# Mutating a minibinder against a plant 14-3-3 protein

The target, a 14-3-3 domain-containing protein from Mesangiospermae: MASTITENLSREQYVYLAKLAEQAERYEEMVQFMQKLVLGCTPASELTVEERNLLSVAYKNVIGSLRAAWRIISSIEQKEEGRKNEDHVVLVKDYRSKVESELSDVCASILKLMDSNLIPSASSSESKVFYLKMKGDYHRYLAEFKVGDERKTAAEDTMISYKAAQVQ

The starting minibinder: GRYVEAEIETVDGREFHVFYFDDDDNPDENFVVVIYEDSNDDIQIVEMSLEDYLSSGGVDSLSNQ

Predicted structure:
Amino acid sequence: MASTITENLSREQYVYLAKLAEQAERYEEMVQFMQKLVLGCTPASELTVEERNLLSVAYKNVIGSLRAAWRIISSIEQKEEGRKNEDHVVLVKDYRSKVESELSDVCASILKLMDSNLIPSASSSESKVFYLKMKGDYHRYLAEFKVGDERKTAAEDTMISYKAAQVQ
Amino acid sequence: GRYVEAEIETVDGREFHVFYFDDDDNPDENFVVVIYEDSNDDIQIVEMSLEDYLSSGGVDSLSNQ
């Protein structure tokens, strides 16, 4: 059940809550507050530099924790495969898949905000560089664990976004 | 401000897409992302600090893998 305290809040109230969540190291909630802020005021209004940085910090912390978890799980998987511990290999592969689903969901959510709300609202070359570089970063994070055609697509989208940021 | 520089380096017929990320306000956080296909045609994406990239010999250190 969603909390009613986070409904019908002003833009400035979401900034306050995001800062509070940051200080409390509750980064998933920090993302939620910034998502509501973005959806409520963009693309009609552009985020301030402070709001943009809060959004970036929130997602960087959430994705960073998941990326670190993925690397640890992948390292353990390699060790279990080397030991030929088949029961553990099945478990660790399943657990890695769960973390990969969470990584995919987080990347998809920020990429959607960037394409639908943030990039369309950006008015300066500095803001466009910020969002296009960020878009490249989240495609890069997808490429870190995706395989086959999905990896190729994520790598291409990374390069497209970074090149777009360069020419701003 | 923040800048993205892109270049392509070719070593032994393989293209390395090199992206430099510069932050004038935080230059110690400058970093590089290199995207290329290795000798098995597998896509590699490598992130490293600008300092490590320059000191390692850059693309040449990656081409030996």

The site is helical. The target offers nonpolar surface at Val129, Phe130, Ala155, Met159 and Tyr162, among charged and polar residues including Lys133, Arg140, Arg151, Lys152, Lys163 and Gln166. The binder meets it with four strands, and residues numbered up to 65 are the binder's.

All structures and outcomes here come from computation, not experiment. Each step mutates the baseline, the best design so far, and is compared with it.

## Step 1

What does I43M do to the starting design?

Predicted affinity is lower. On strand 4, Ile43 packs against target Lys152 and Ala155, and its backbone hydrogen-bonds to Arg151. Met43 instead meets Tyr162 in a shifted pose, and binder Phe31 leaves Lys133. The longer, flexible chain may hold this edge less well.

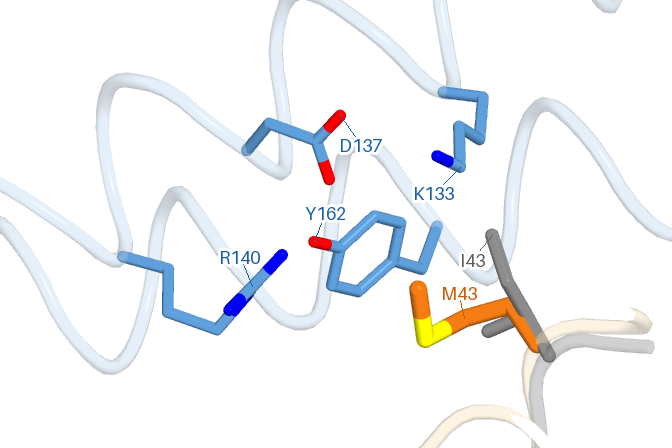
I43M with the old binder laid onto the new pose, showing the old side chain in gray, the new in orange, and target Lys133, Asp137, Arg140 and Tyr162 in blue. Here and below, any dashes link polar atoms that lie close in one sampled model; the text follows the consensus of the predictions, so the two can differ.

## Step 2

How do V4E, A6E, F19Y and E47T fare?

They bring a large predicted loss. Glu6 gains a salt bridge to target Lys163, but Glu4 only grazes Lys133, Ala165 and Gln166, where valine packs. Tyr19 loses Lys163, and Thr47 reduces the Arg140 salt bridge to a hydrogen bond. The lost contacts plausibly outweigh the new charge pair.

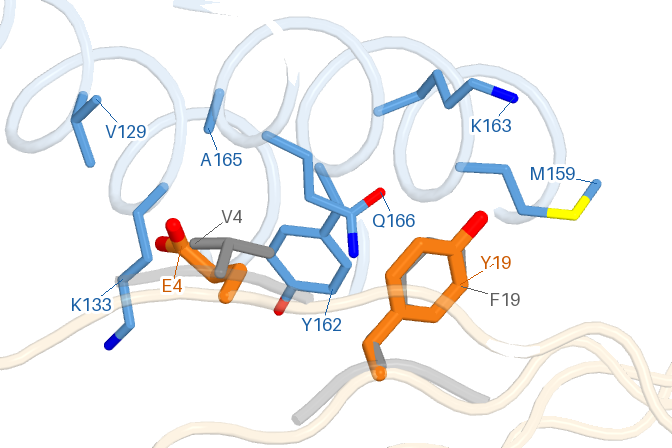
F19Y and V4E with target Lys133, Met159, Tyr162 and Gln166.

## Step 3

What follows from V33W?

Computed binding goes down sharply. Val33, on strand 3, sits against target Arg140 and Tyr162, whereas Trp33 meets Met159 in a different pose. The indole is probably too bulky for valine's place.

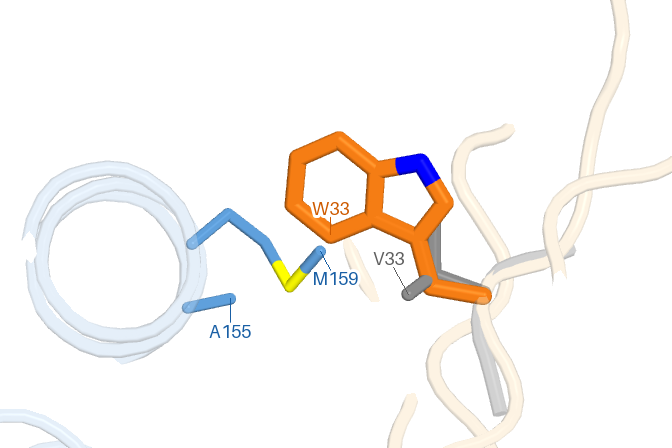
V33W with target Ala155 and Met159, the old binder laid onto the new pose.

## Step 4

What about R2M, A6T, H17L and F21M?

The set is predicted to diminish binding greatly, and no reliable pose emerges. In the baseline, Arg2 lies against target Phe130, His17 against Met159, and Phe21 against Lys133 and Tyr162. Which change matters most is unclear.

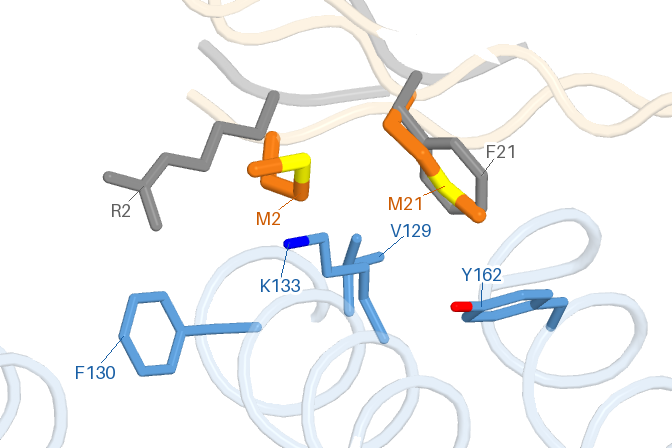
R2M and F21M with target Val129, Phe130, Lys133 and Tyr162.

## Step 5

What comes of V4N, F19Y, F21W and I35L?

Predicted affinity is about level, so the baseline stays. Asn4 trades packing for a hydrogen bond to the backbone of target Gln166. Tyr19 lies against Lys133 and Tyr162, Trp21 reaches Val129, and Leu35 keeps Met159. Binder Arg2 leaves Phe130 for a salt bridge with Glu126. Gains and losses may cancel.

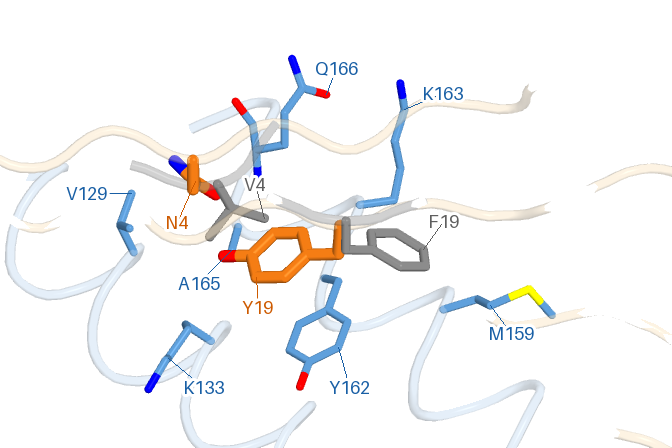
V4N and F19Y with target Lys133, Met159, Tyr162 and Gln166.

## Step 6

How does the design respond to R2S, F31G, V33F and I35V?

There is a steep predicted loss, and the binder cannot be placed with confidence. Glycine removes the ring resting on target Lys133, while phenylalanine adds bulk where Val33 meets Arg140 and Tyr162. Either could contribute.

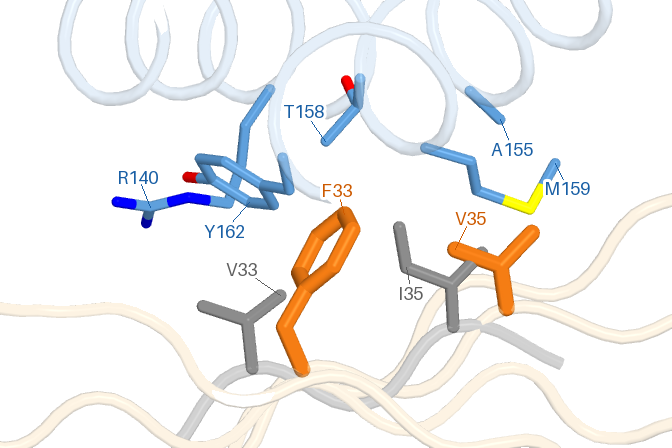
V33F and I35V with target Arg140, Thr158, Met159 and Tyr162.

## Step 7

What is the effect of A6T?

It is expected to reduce affinity. Ala6, on strand 1, only brushes target Gln166, while Thr6 packs against it and forms a hydrogen bond. These added contacts do not explain the loss.

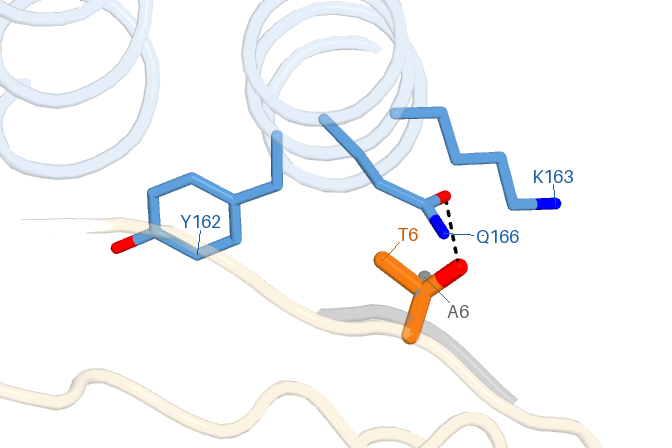
A6T with target Tyr162, Lys163 and Gln166.

## Step 8

Where do H17G, F31A, I35M and I43M lead?

Computed binding falls far, leaving no dependable pose. The rings that touch target Met159 and Lys133 are gone, and two branched isoleucines become flexible methionines. I43M is unfavorable alone, but the other mutations cannot be separated.

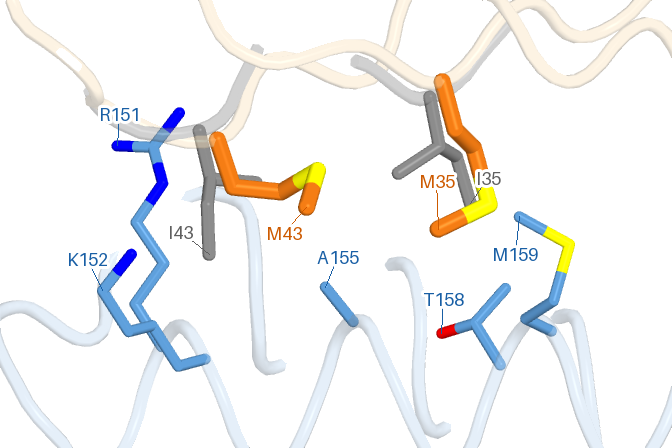
I35M and I43M with target Arg151, Lys152, Ala155, Thr158 and Met159.

## Step 9

What happens with R2T, A6G, F19L and F21L?

Computed binding is essentially unchanged, and the baseline stands. Both leucines keep target Tyr162 but lose the phenylalanines' other partners. Thr2 packs against Val129 and Lys133, and the Gly6 backbone hydrogen-bonds to Gln166. Aromatic rings at 19 and 21 seem dispensable in this combination.

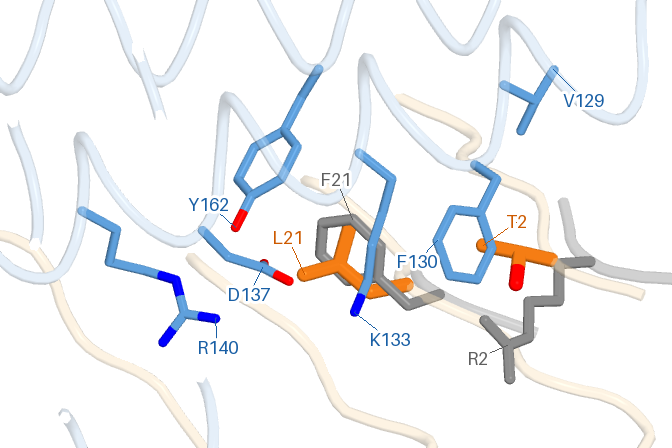
R2T and F21L with target Val129, Phe130, Lys133 and Tyr162.

## Step 10

How do R2F, V4I, F19L and I43N turn out?

Predicted affinity is much lower. Phe2 meets target Lys133 rather than Phe130, Ile4 loses Ala165, and Leu19 retains only Tyr162. Asn43 keeps the backbone bond to Arg151 but gives up Ala155. Thinner nonpolar packing is a possible cause.

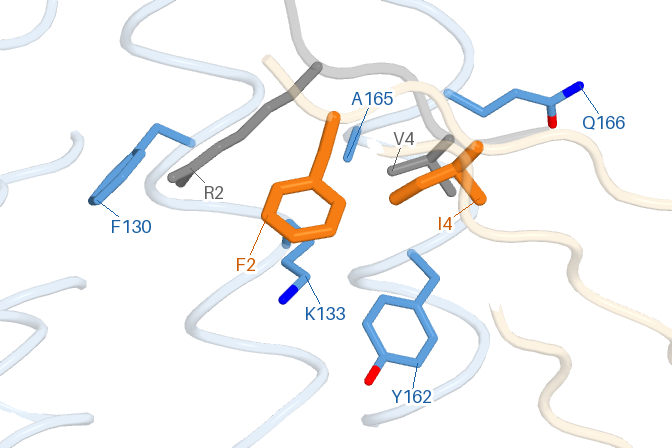
V4I and R2F with target Phe130, Lys133, Ala165 and Gln166.

## Step 11

What do V33E, I35M, I43D and E47W do together?

They are expected to reduce affinity severely, and the pose is unresolved. Carboxylates replace nonpolar side chains facing target Tyr162 and Ala155, and tryptophan removes the acid paired with Arg140. Shedding water from the new charges may be costly.

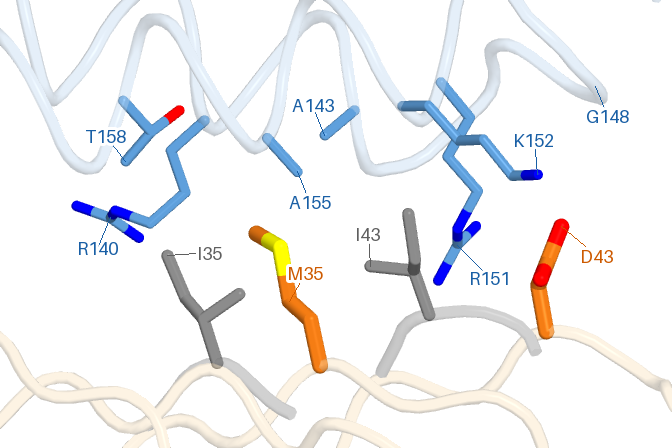
I35M and I43D with target Arg151, Lys152, Ala155 and Thr158.

## Step 12

What results from V4I, F19M, F21S and F31Y?

A large predicted loss follows. Ile4 gains target Tyr162 and Tyr31 hydrogen-bonds to Lys133, but Met19 keeps only Tyr162 and Ser21 hardly reaches Lys133. Binder Arg2 also leaves Phe130 and approaches the like charge of Lys133. Repulsion and weaker strand 2 packing may both count.

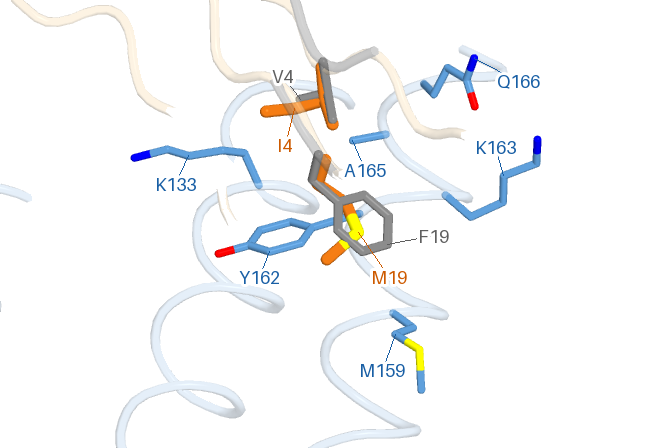
V4I and F19M with target Lys133, Met159, Tyr162 and Ala165.

## Step 13

What does V33E do alone?

Computed binding drops steeply, with no trustworthy pose. Nearby target Arg140 might seem to invite an acid, but Val33 also packs against Tyr162. Together with V33W, this suggests a position suited to a small nonpolar side chain.

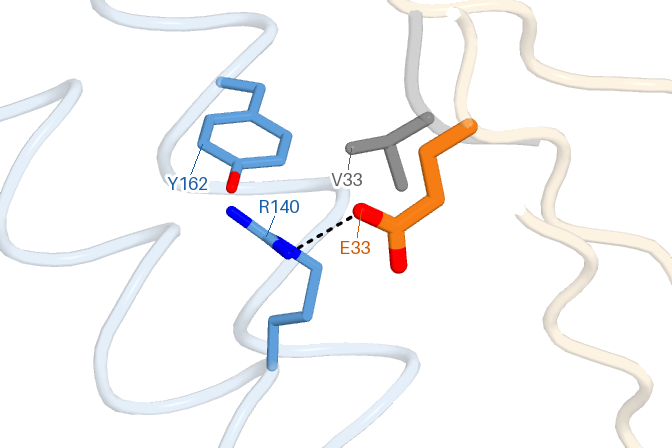
V33E with target Arg140 and Tyr162.

## Step 14

How does I35Q fare?

It is predicted to diminish binding strongly. Ile35, on strand 3, rests on target Thr158 and Met159. Gln35 keeps Met159 and hydrogen-bonds to the Ala155 backbone, but loses Thr158. The bond probably fails to repay placing an amide on this largely nonpolar patch.

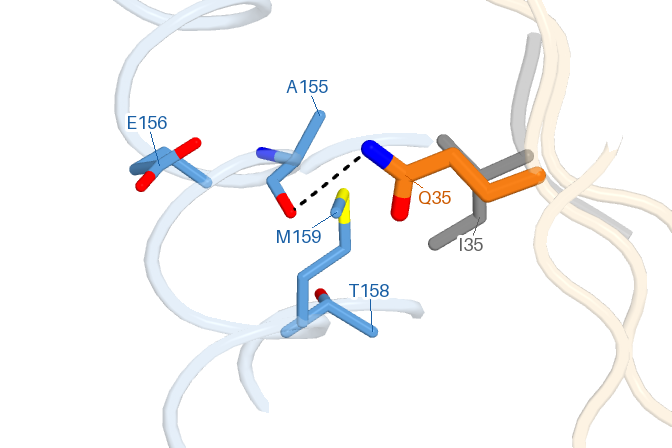
I35Q with target Ala155, Thr158 and Met159.

## Step 15

What is the effect of R2L?

It gives a large predicted gain and becomes the baseline. Arg2, on strand 1, lies against target Phe130, whereas Leu2 packs against Val129 and Lys133. Binder Ile45 also gains Ala155. Leucine likely suits valine and the hydrocarbon stem of lysine, while removing a positive charge near Lys133.

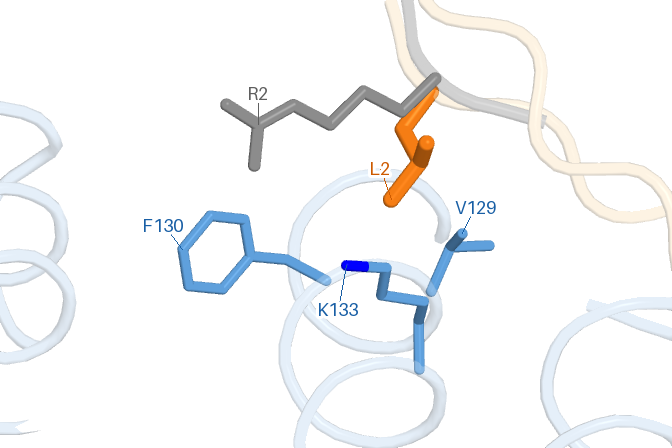
R2L with target Val129, Phe130 and Lys133.

## Step 16

What do A6S, F21I, I43V and E51K do to this baseline?

Predicted affinity is higher, and all four are carried forward. Ser6 hydrogen-bonds to target Gln166, and Ile21 preserves packing on Lys133 and Tyr162. Val43 packs against Arg151 and Lys152, losing Ala155 and the backbone bond. Position 51, in a helix, makes no lasting target contact before or after. Binder Leu2 gains Phe130 and Val4 gains Tyr162, so the fit may be closer, but no single mutation can be credited.

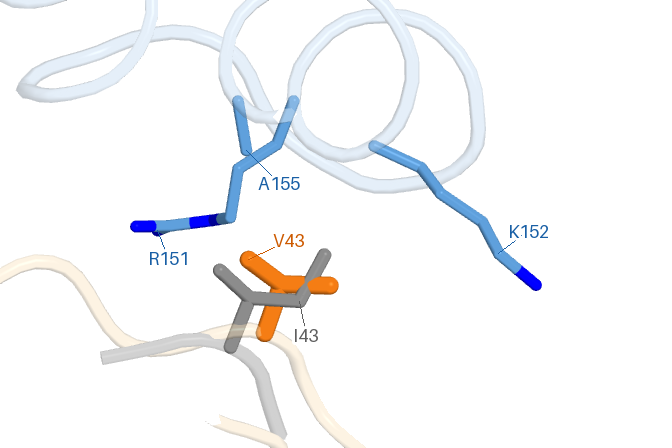
I43V with target Arg151, Lys152 and Ala155.

## Step 17

What follows from L2Y, F19Y, I21H and I45E?

Computed binding goes down heavily. The pose changes, and none of the new residues holds a stable target contact. Their predecessors cover Phe130, Met159, Tyr162 and Ala155, so adding polar groups across this face probably disrupts its packing.

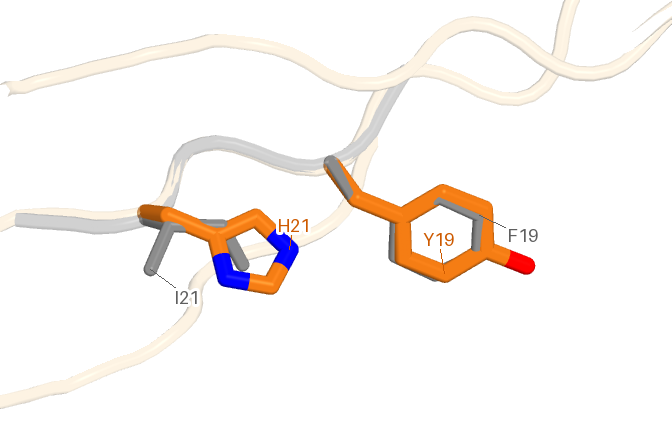
F19Y and I21H, the old binder laid onto the new pose, with no target residue close enough to draw.

## Step 18

How do L2V, E5L, I45A and E47S compare with the baseline?

They bring a predicted loss. Val2 meets target Val129 and Lys133 rather than Phe130, and Leu5, like Glu5, only skims Gln166. Ser47 hydrogen-bonds to Arg140. Ala45 scarcely reaches Ala143, where isoleucine packs against Arg140, Ala143 and Ala155, which may explain part of the loss.

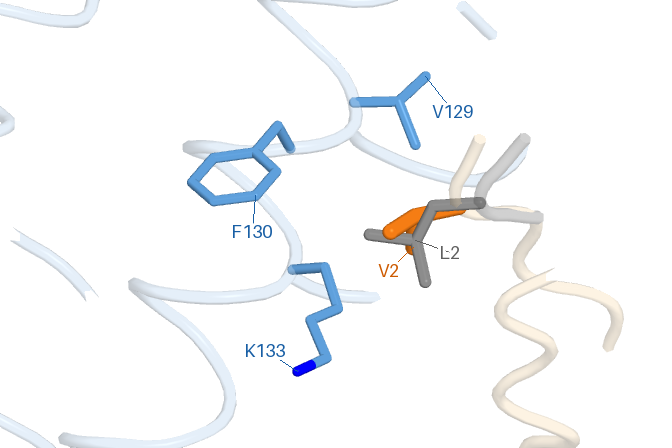
L2V with target Val129, Phe130 and Lys133.

## The design and its target

The best design comes from step 16 and carries R2L, A6S, F21I, I43V and E51K. Its modelled interface is confident, and its predicted affinity is far above that of the start.

Its sequence: GLYVESEIETVDGREFHVFYIDDDDNPDENFVVVIYEDSNDDVQIVEMSLKDYLSSGGVDSLSNQ

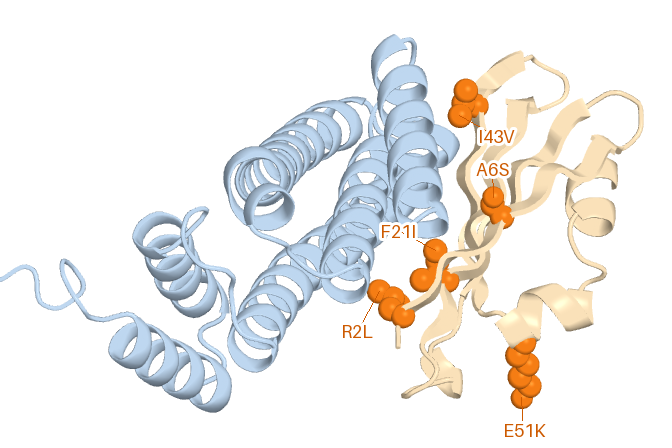
The whole final complex, with the target pale blue, the binder pale orange, and side chains that differ from the start as orange spheres.

The predictions favor a mostly nonpolar face with carefully sized side chains. Single mutations support leucine over arginine at binder position 2, beside target Val129, Phe130 and Lys133. They also support a small nonpolar residue at 33, against Arg140 and Tyr162, and a nonpolar one at 35, against Thr158 and Met159.

Less directly, they favor hydrophobic residues at 4, 19 and 21 around target Tyr162, and branched ones at 43 and 45 along the stretch from Arg140 to Ala155. Binder His17 and Phe31 add packing on Met159 and Lys133, while Ser6 and Glu47 meet Gln166 and Arg140.

The predictions argue against bulk or charge at 33, glutamine at 35, methionine at 43 and threonine at 6. An extra hydrogen bond or salt bridge is no assurance of a predicted gain, especially when it costs nonpolar packing.